# Shaping a helical minibinder against an IDEAL domain-containing protein

The starting design was a 64-residue helical minibinder with no reliably predicted position on its target, an IDEAL domain-containing protein.

Target sequence: MFDSSSIIKMIDIAATQKNYKEIEKLINMMDIRVQHGIHSLLNESTIEVITENKDNINIASSVKEHIIWFHFYKVPWSDEMLDKLIKIYKEERYLALESRVISAIKSDEIDHSQINKLESTFSSKEFIKQIEIWKKRNSLS

Starting binder sequence: SKSTERREKLIQRIIDLMAKIILAGDLELKDRAHDVFSIANKNTDDDEVLAKAAKELAEILKEQ

Folding the sequences together gives this model.
């Protein structure tokens, strides 16, 4: 098989053209284990293209989840980032995205104005625990 | 070795040709090129297959 770095270069080229079919074909031709690690090897702009066009790229759901999670791991926390993350979470229910939100709560990245949006979206036991800890620390002290 | 070096250069040529075909944007040419490229990718230890793939990809690119 060709080195993964060569195929990844072609994926990055296809992403600059927003050629979603080409991205899909190139990813799917790699070994599945390579596919699950591809998120750490692609250009950040390619990761963004895949995230924003997820419905046009037919690859394994678990691979897509890793890529999209990596996007939100790299992008700084903001209202715009959160709105995009929530939209994808509602559509796909990727647990990795809830984990990113929980991490943001624990690291004090969230803002008071985001609480209603978060509580209307997420409901796991760990989310509820962490949001309550945050509220005590930031609202009622 | 010289055999390994020649094979690596042939593989690099196949990759460069495929990248140019992707850039060209023609969907029909891309589909044909992917069939050729996939066979080469599965047979990277076979110089005859690699040489054939390079020739076929070069011909596809010239049809632009």
């Amino acid at each position: 098989m060709f080195d993964s770095s060569s195929i990844i270069k072609m994926i990055d080229i296809a992403a600059t053209q927003k050629n979603y079919k080409e991205i899909e074909k190139l990813i799917n031709m790699m070994d599945i284990r390579v596919q699950h690690g591809i998120h750490s090897l692609l250009n950040e702009s390619t990761i963004e293209v895949i995230t924003e066009n997820k419905d046009n790229i037919n690859i394994a759901s678990s691979v897509k989840e890793h890529i999209i999670w990596f996007h939100f791991y790299k992008v700084p926390w903001s209202d715009e980032m959160l709105d995009k993350l929530i939209k994808i979470y509602k559509e796909e229910r990727y647990l990795a995205l809830e984990s990113r939100v929980i991490s943001a709560i624990k690291s004090d990245e969230i803002d008071h104005s985001q609480i209603n949006k978060l509580e209307s979206t997420f409901s796991s036991k760990e989310f509820i625990k962490q949001i309550e800890i945050w509220k005590k620390r930031n609202s009622l002290s | 070795s010289k055999s390994t070096e020649r094979r690596e250069k042939l593989i690099q040529r196949i990759i460069d040709l495929m990248a140019k075909i992707i850039l060209a944007g023609d969907l029909e040419l891309k589909d044909r090129a992917h069939d050729v490229f996939s066979i080469a990718n599965k047979n990277t230890d076979d110089d005859e297959v690699l040489a054939k793939a390079a020739k076929e990809l070069a011909e596809i690119l010239k049809e632009q």

All structures and effects on binding described here were computed, not measured. Each candidate was made by mutating the running best, the best binder up to that point, and was then compared with it.

## The first helix

Candidate 1, L23K, was predicted to bind more strongly than the starting design. The binder now took a definite pose, in which K23, on its first helix, rested against target I13 and made a backbone hydrogen bond to target Q17. Lysine can offer its hydrocarbon stem for packing while leaving its charge in water, which may have suited this spot. L23K was carried forward.

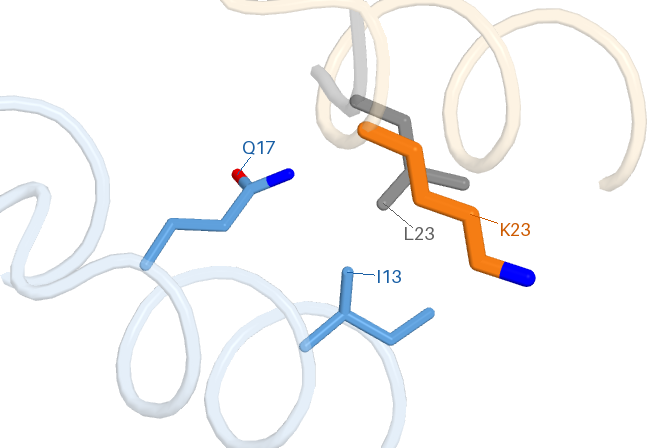
L23K beside target I13 and Q17, with the old side chain in gray, the new one in orange and target residues in blue. Dashes in these pictures mark polar contacts in a single prediction; the description keeps to bonds found in a majority of the models.

Candidate 2, I15F, appeared detrimental to predicted binding. Binder I15 had lain against S6 and M10 on a target helix, but with phenylalanine there the complex had no dependable arrangement. The larger ring may have been hard to accommodate in the interface as it then stood. The running best kept I15.

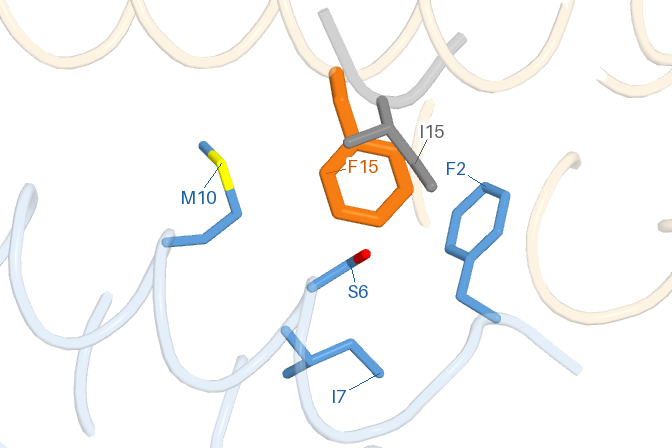
I15F with target F2, S6, I7 and M10.

## Where both helices meet the target

Candidate 3 combined M18Y and H34F, and its predicted affinity improved over the running best. Binder Y18 preserved methionine's contact with target M10 and added a hydrogen bond to target E22, a natural partner for a tyrosine hydroxyl. On the binder's second helix, H34 had hydrogen-bonded to target E22 and touched K25 and L26, whereas F34 lay against target K25 and M29. Both mutations were kept, though their contributions could not be separated.

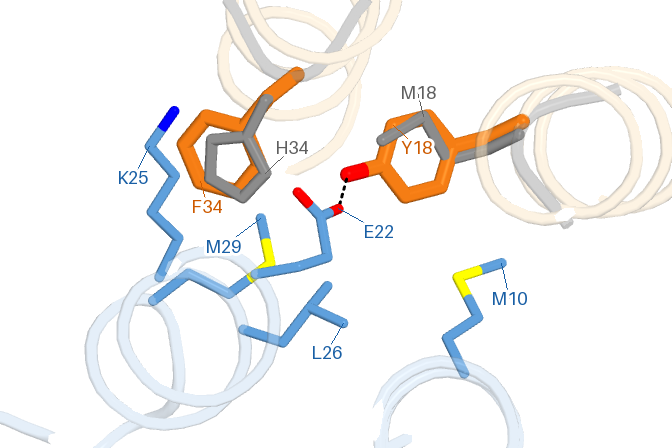
M18Y and H34F among target M10, E22, K25, L26 and M29.

For candidate 4, F34M, computed affinity fell sharply. The binder's ring had been seated against target K25 and M29, and without it no convincing pose emerged. Methionine is also hydrophobic, so the result suggested that this position needed a flat, rigid shape that a flexible chain could not supply. F34 stayed.

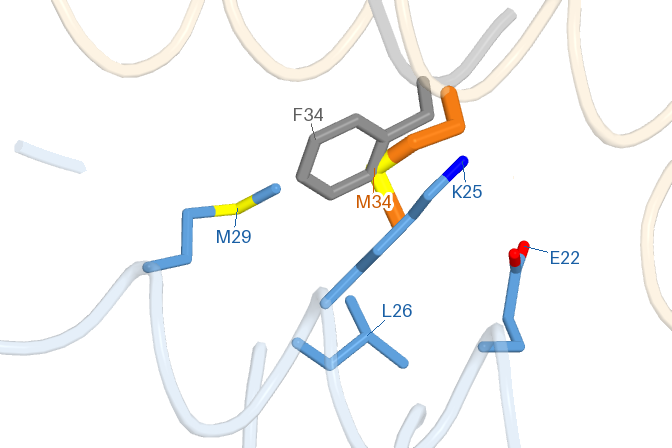
F34M with target E22, K25, L26 and M29.

In the model, candidate 5, I11W with I15V, left the binder much worse at binding the target. Binder I11 had touched target F2, and binder I15 had touched target S6 and M10, but the double mutant could not be placed reliably. Tryptophan may have crowded the first site, or valine may have underfilled the second. Neither was kept.

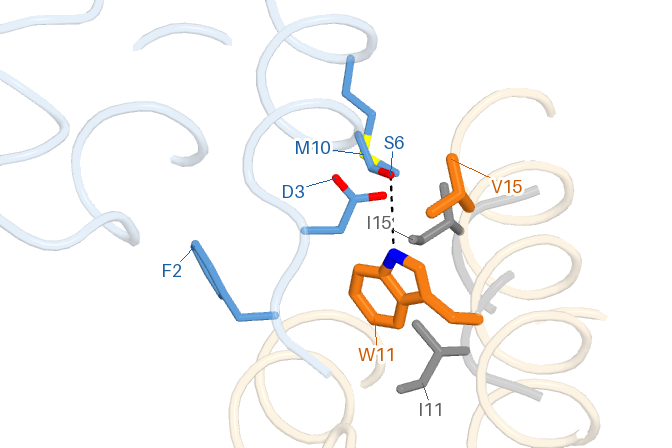
I11W and I15V near target F2, D3, S6 and M10.

Candidate 6, K30N with A40Y, was predicted to be far weaker than the running best. Both original residues had made only glancing contacts from the second helix, K30 with target Q17 and N19, and A40 with target F2. The variant nevertheless lost its defined pose and was dropped. Either mutation could have been responsible, since a light contact does not guarantee freedom to change a side chain's size or charge.

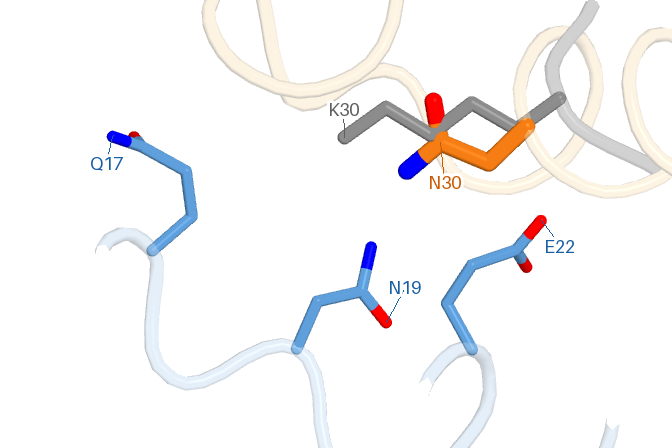
K30N near target Q17, N19 and E22.

Candidate 7 tried I15F again, and it appeared highly beneficial to predicted binding. Binder F15 retained isoleucine's contacts with target S6 and M10 and also reached target F2. Elsewhere, binder I22 gained packing with target A14, and binder F37 with target L26. The improvement came even though binder I22 and K23 lost their backbone hydrogen bonds to target Q17, and binder D31 drew near the like-charged target E22.

Only M18Y and H34F distinguished this design from candidate 2, so the value of F15 depended on one or both, perhaps because they seated the binder in a way that made room for the ring. I15F was carried forward.

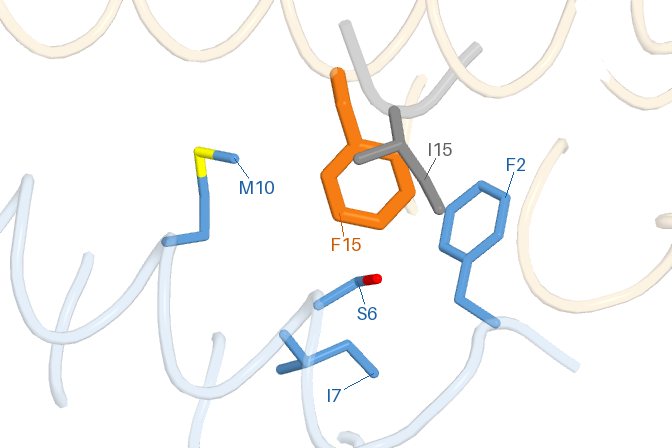
I15F alongside target F2, S6, I7 and M10.

## The second helix

Candidate 8 paired L27F with F34H, and predicted affinity was greatly diminished. Binder L27 had made no consistent contact with the target, while F34 had rested on target K25 and M29. The variant had no trustworthy pose, so its contacts could not show whether the added bulk or the more polar ring was to blame. The pair was discarded.

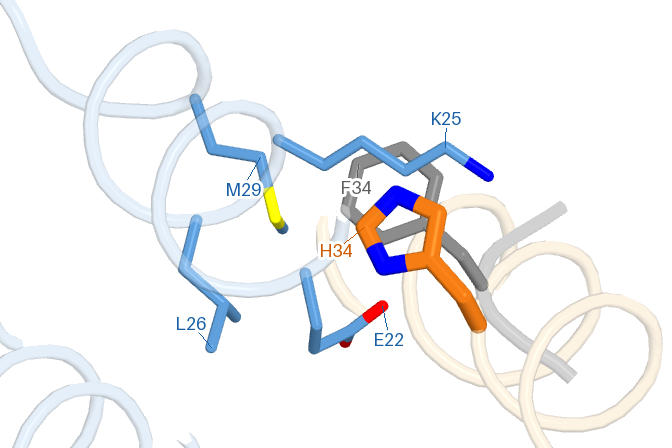
F34H with target E22, K25, L26 and M29.

For candidate 9, K30A with F34H, modelled affinity rose. Binder K30 had packed against target N19 and hydrogen-bonded to it, whereas A30 only grazed target N19 and E22. Binder H34 kept phenylalanine's contacts with target K25 and M29, added E22 and L26, and hydrogen-bonded to E22. Binder L27 also met target N19, K23 recovered its backbone bond to target Q17, and D31 no longer sat close to target E22.

Histidine offers both a flat ring and polar nitrogens, a plausible match for this partly charged, partly hydrophobic patch. It had also been present in candidate 8, however, so the gain could only be assigned to the pair. Both mutations entered the running best.

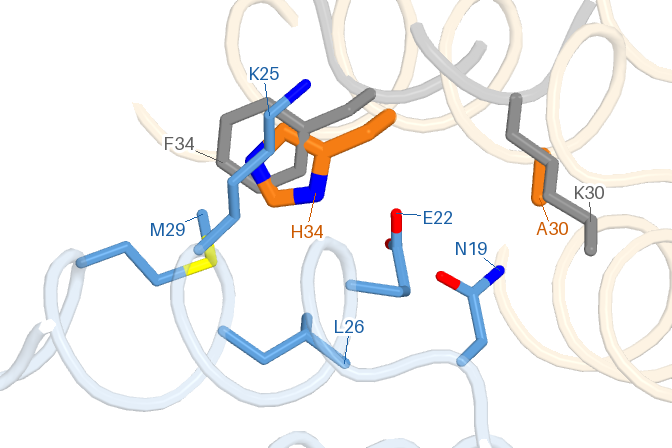
K30A and F34H among target N19, E22, K25, L26 and M29.

In the model, candidate 10, F37W, left the binder worse at binding. Binder F37 had nestled among target F2, L26 and M29, and tryptophan kept all three while adding I7. Across the interface, binder F15 exchanged target F2 for K9, Y18 lost target L26, and I22 gained target E22. The bigger ring may have won its extra contact by disturbing the first helix's fit. F37 was retained.

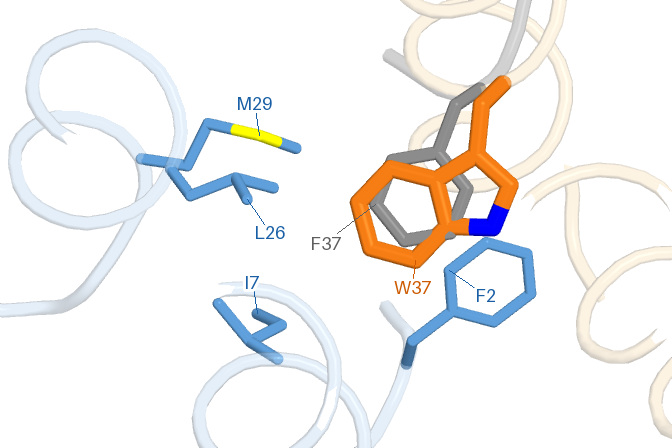
F37W against target F2, I7, L26 and M29.

## Around target I13 and M29

Candidate 11, K23E, was about equivalent to the running best in predicted binding. Glutamate, like lysine, lay against target I13 and made the backbone hydrogen bond to target Q17. Neither interaction requires a particular charge at the side chain's tip, which probably explained why reversing it mattered so little. K23 remained.

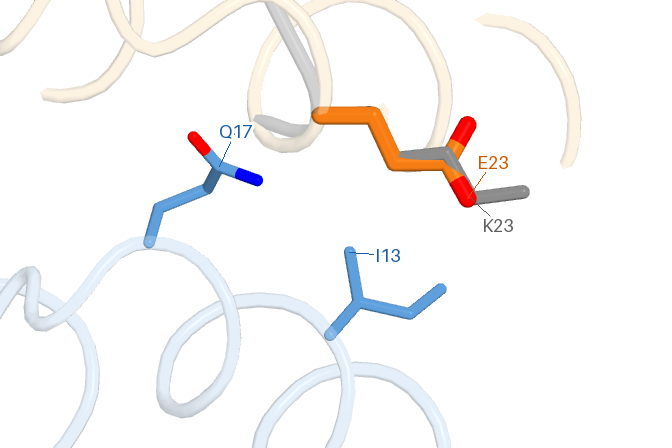
K23E beside target I13 and Q17.

Candidate 12, S38P, appeared severely detrimental to computed binding. Binder S38 had only brushed target M29, and proline packed against it more fully, while binder K23 lost its contact with target I13. These small changes did not explain so large a drop. A likelier cause was strain in the second helix, because proline lacks the backbone NH needed for helical hydrogen bonding. S38 stayed.

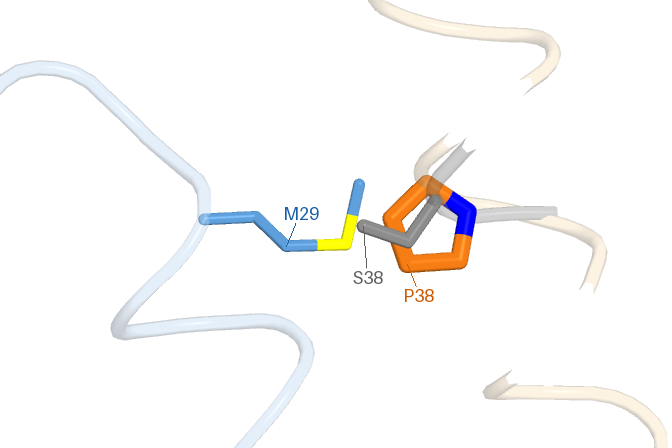
S38P next to target M29.

With candidate 13, I22K, predicted affinity was far below that of the running best. Binder I22 had covered target I13 and A14, both nonpolar, and the lysine variant had no settled pose. Putting a charge into this patch would be costly, and lysine also lacks isoleucine's compact, branched shape. The mutation was rejected.

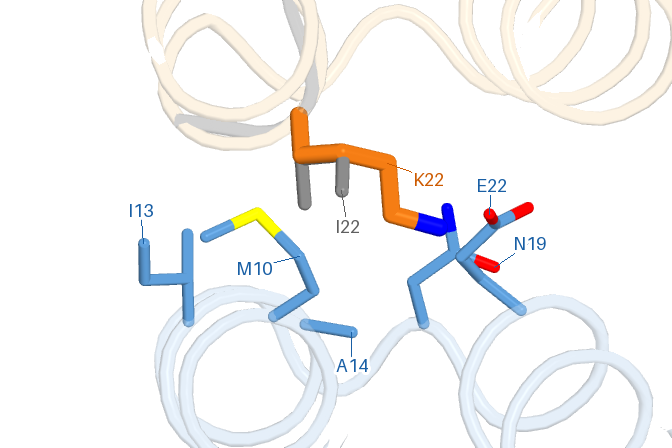
I22K laid onto the earlier design's pose, with target M10, I13, A14, N19 and E22.

## Around the target's N-terminus

For candidate 14, N41Q, computed affinity fell. Binder N41 had hydrogen-bonded to the backbone of target F2 and packed against F2 and M29. Glutamine kept only the packing with F2, and binder F37 lost target L26. The two side chains end in the same amide, so the extra methylene probably carried it out of position for the bond. N41 was retained.

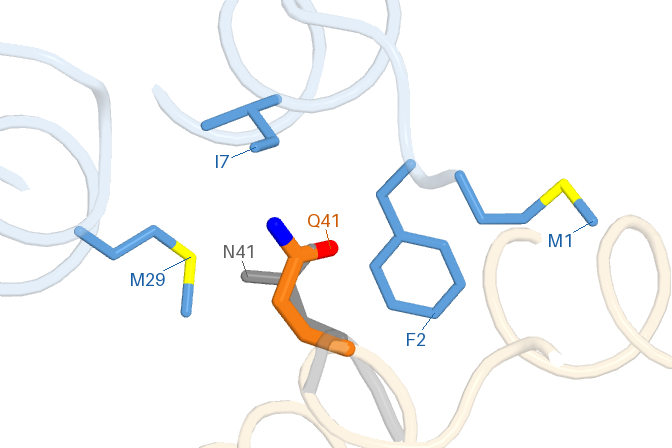
N41Q with target M1, F2, I7 and M29.

In the model, candidate 15, F15L, left the binder about as good at binding as before. Leucine touched the same target residues, F2, S6 and M10. Binder I22 traded target A14 for M10, and binder H34 lost target M29. In this background, position 15 seemed to need hydrophobic reach more than an aromatic ring. The running best kept F15.

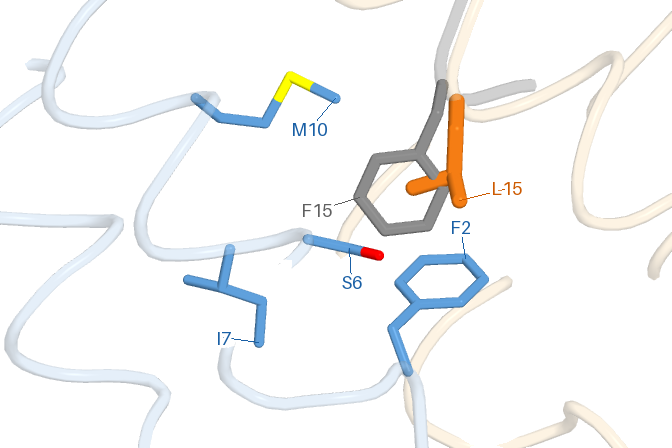
F15L with target F2, S6, I7 and M10.

Candidate 16, I11V with N41Y, was predicted to bind more weakly. Binder V11 kept target F2 and added M1, while Y41 kept target F2 and M29 and added I7 but gave up the bond to F2's backbone. Binder I14 and L50 gained contact with target F2, and F37 exchanged target L26 for I7. T44, in a binder loop, lost both its packing with target M1 and its hydrogen bond to that residue's backbone. The added hydrophobic contact may not have repaid two lost hydrogen bonds, although neither mutation was tested alone. Both were dropped.

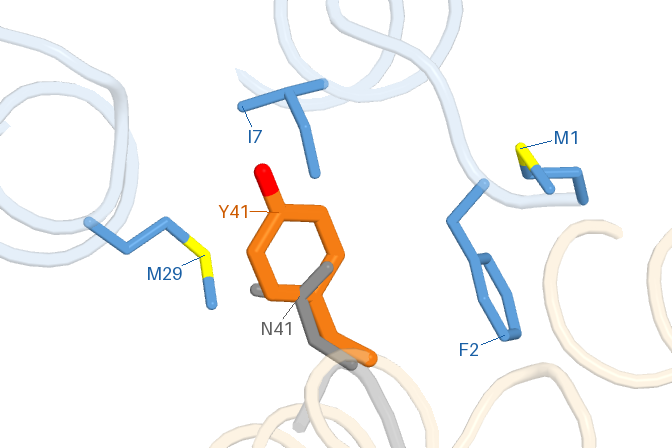
N41Y with target M1, F2, I7 and M29.

## Between target M10 and E22

Candidate 17 combined Y18E and A19H, and its predicted affinity was sharply diminished. Binder Y18 had touched target M10 and L26 and hydrogen-bonded to target E22. Glutamate kept only the M10 contact and set a negative charge beside E22. Binder H19 reached target I13 as well as M10, which alanine had already touched. Binder I22 gained target M10 and E22, D31 gained target K21, and F37 lost target L26. Replacing a hydrogen bond with repulsion was a plausible cause, but crowding by histidine could not be excluded. Neither mutation was kept.

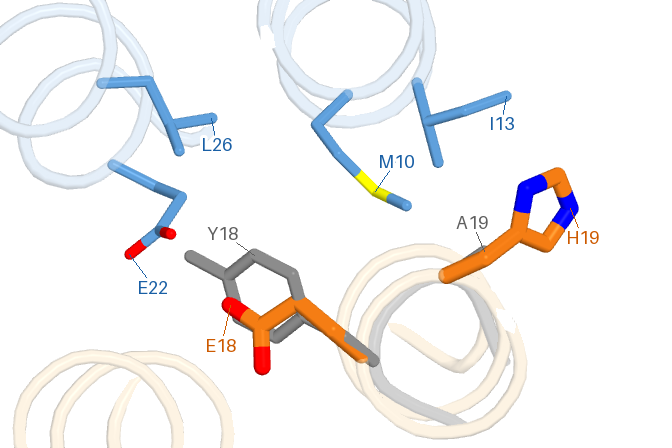
Y18E and A19H among target M10, I13, E22 and L26.

For candidate 18, A30V, modelled affinity stayed roughly level. Valine packed against target E22, where alanine had merely skimmed target N19 and E22. Binder I22 gained target M10, but Y18 lost target L26 and K23 lost its backbone bond to target Q17. These gains and losses may have offset one another, and A30 remained.

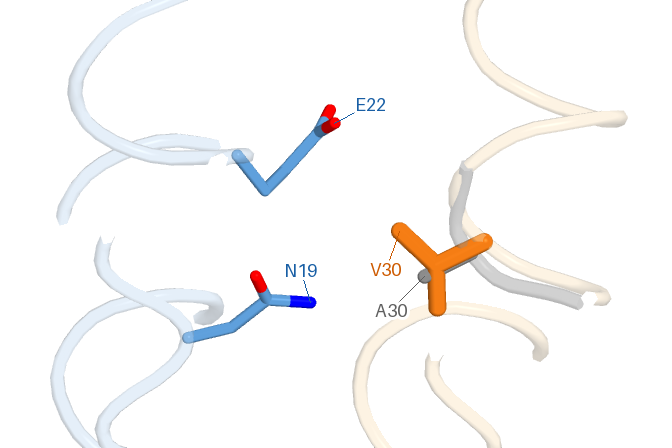
A30V near target N19 and E22.

In the model, candidate 19, I22Y, left the binder far worse at binding. Isoleucine had fitted against target I13 and A14, but with tyrosine the binder could no longer be placed with confidence. Together with I22K, this suggested a site that suited a compact nonpolar side chain and poorly tolerated longer ones with polar tips. I22 stayed.

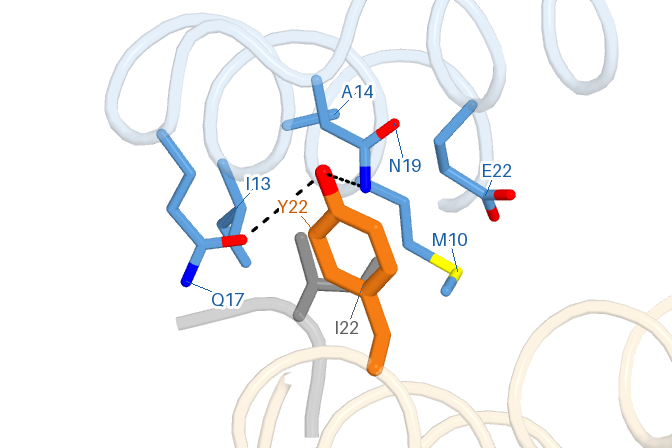
I22Y with target M10, I13, A14, Q17, N19 and E22.

## The whole interface

The overall best was candidate 9, predicted to bind far better than the starting design and with a confidently modelled interface. It carried I15F, M18Y, L23K and K30A, while position 34 had returned to its original histidine.

Final binder sequence: SKSTERREKLIQRIFDLYAKIIKAGDLELADRAHDVFSIANKNTDDDEVLAKAAKELAEILKEQ

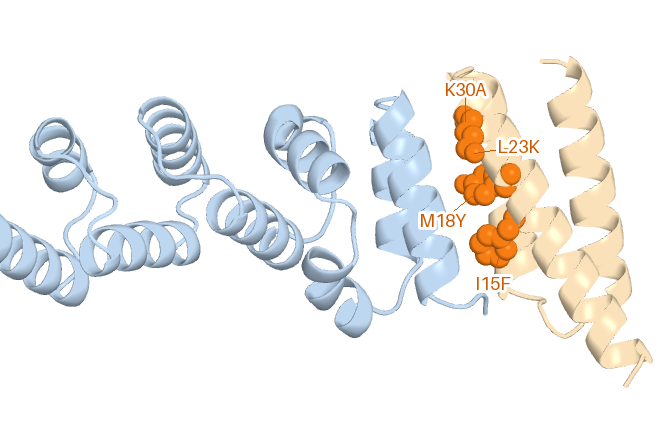
The final complex, with the target in pale blue, the binder in pale orange and the side chains that differ from the start as orange spheres.

The predictions favored two binder helices covering the target's hydrophobic surface. On the first, that meant I11 against target F2, phenylalanine or leucine at 15 spanning target F2, S6 and M10, A19 against target M10, and compact I22 on target I13 and A14. On the second, phenylalanine was preferred to tryptophan at 37, against target F2, L26 and M29, with small A40 also meeting F2.

Around this core, the predictions favored well-placed polar groups. Binder Y18 and H34 combined ring packing with hydrogen bonds to target E22, and binder D31 formed a salt bridge with target K25. Binder N41 and T44 bonded to the backbone of target F2 and M1, respectively. D31 and T44 were never mutated, so their importance remained untested. Binder position 23 accepted lysine or glutamate, and position 30 accepted alanine or valine.

The predictions disfavored lysine or tyrosine at binder position 22, methionine at 34, proline at 38 and a longer side chain at 41. Bulky residues at 11, 19, 27 and 40, and an acid at 18 facing target E22, also warranted caution, though each was tried only in a pair. These preferences depended on the surrounding residues: the same I15F mutation lowered predicted binding in one background and greatly raised it in another.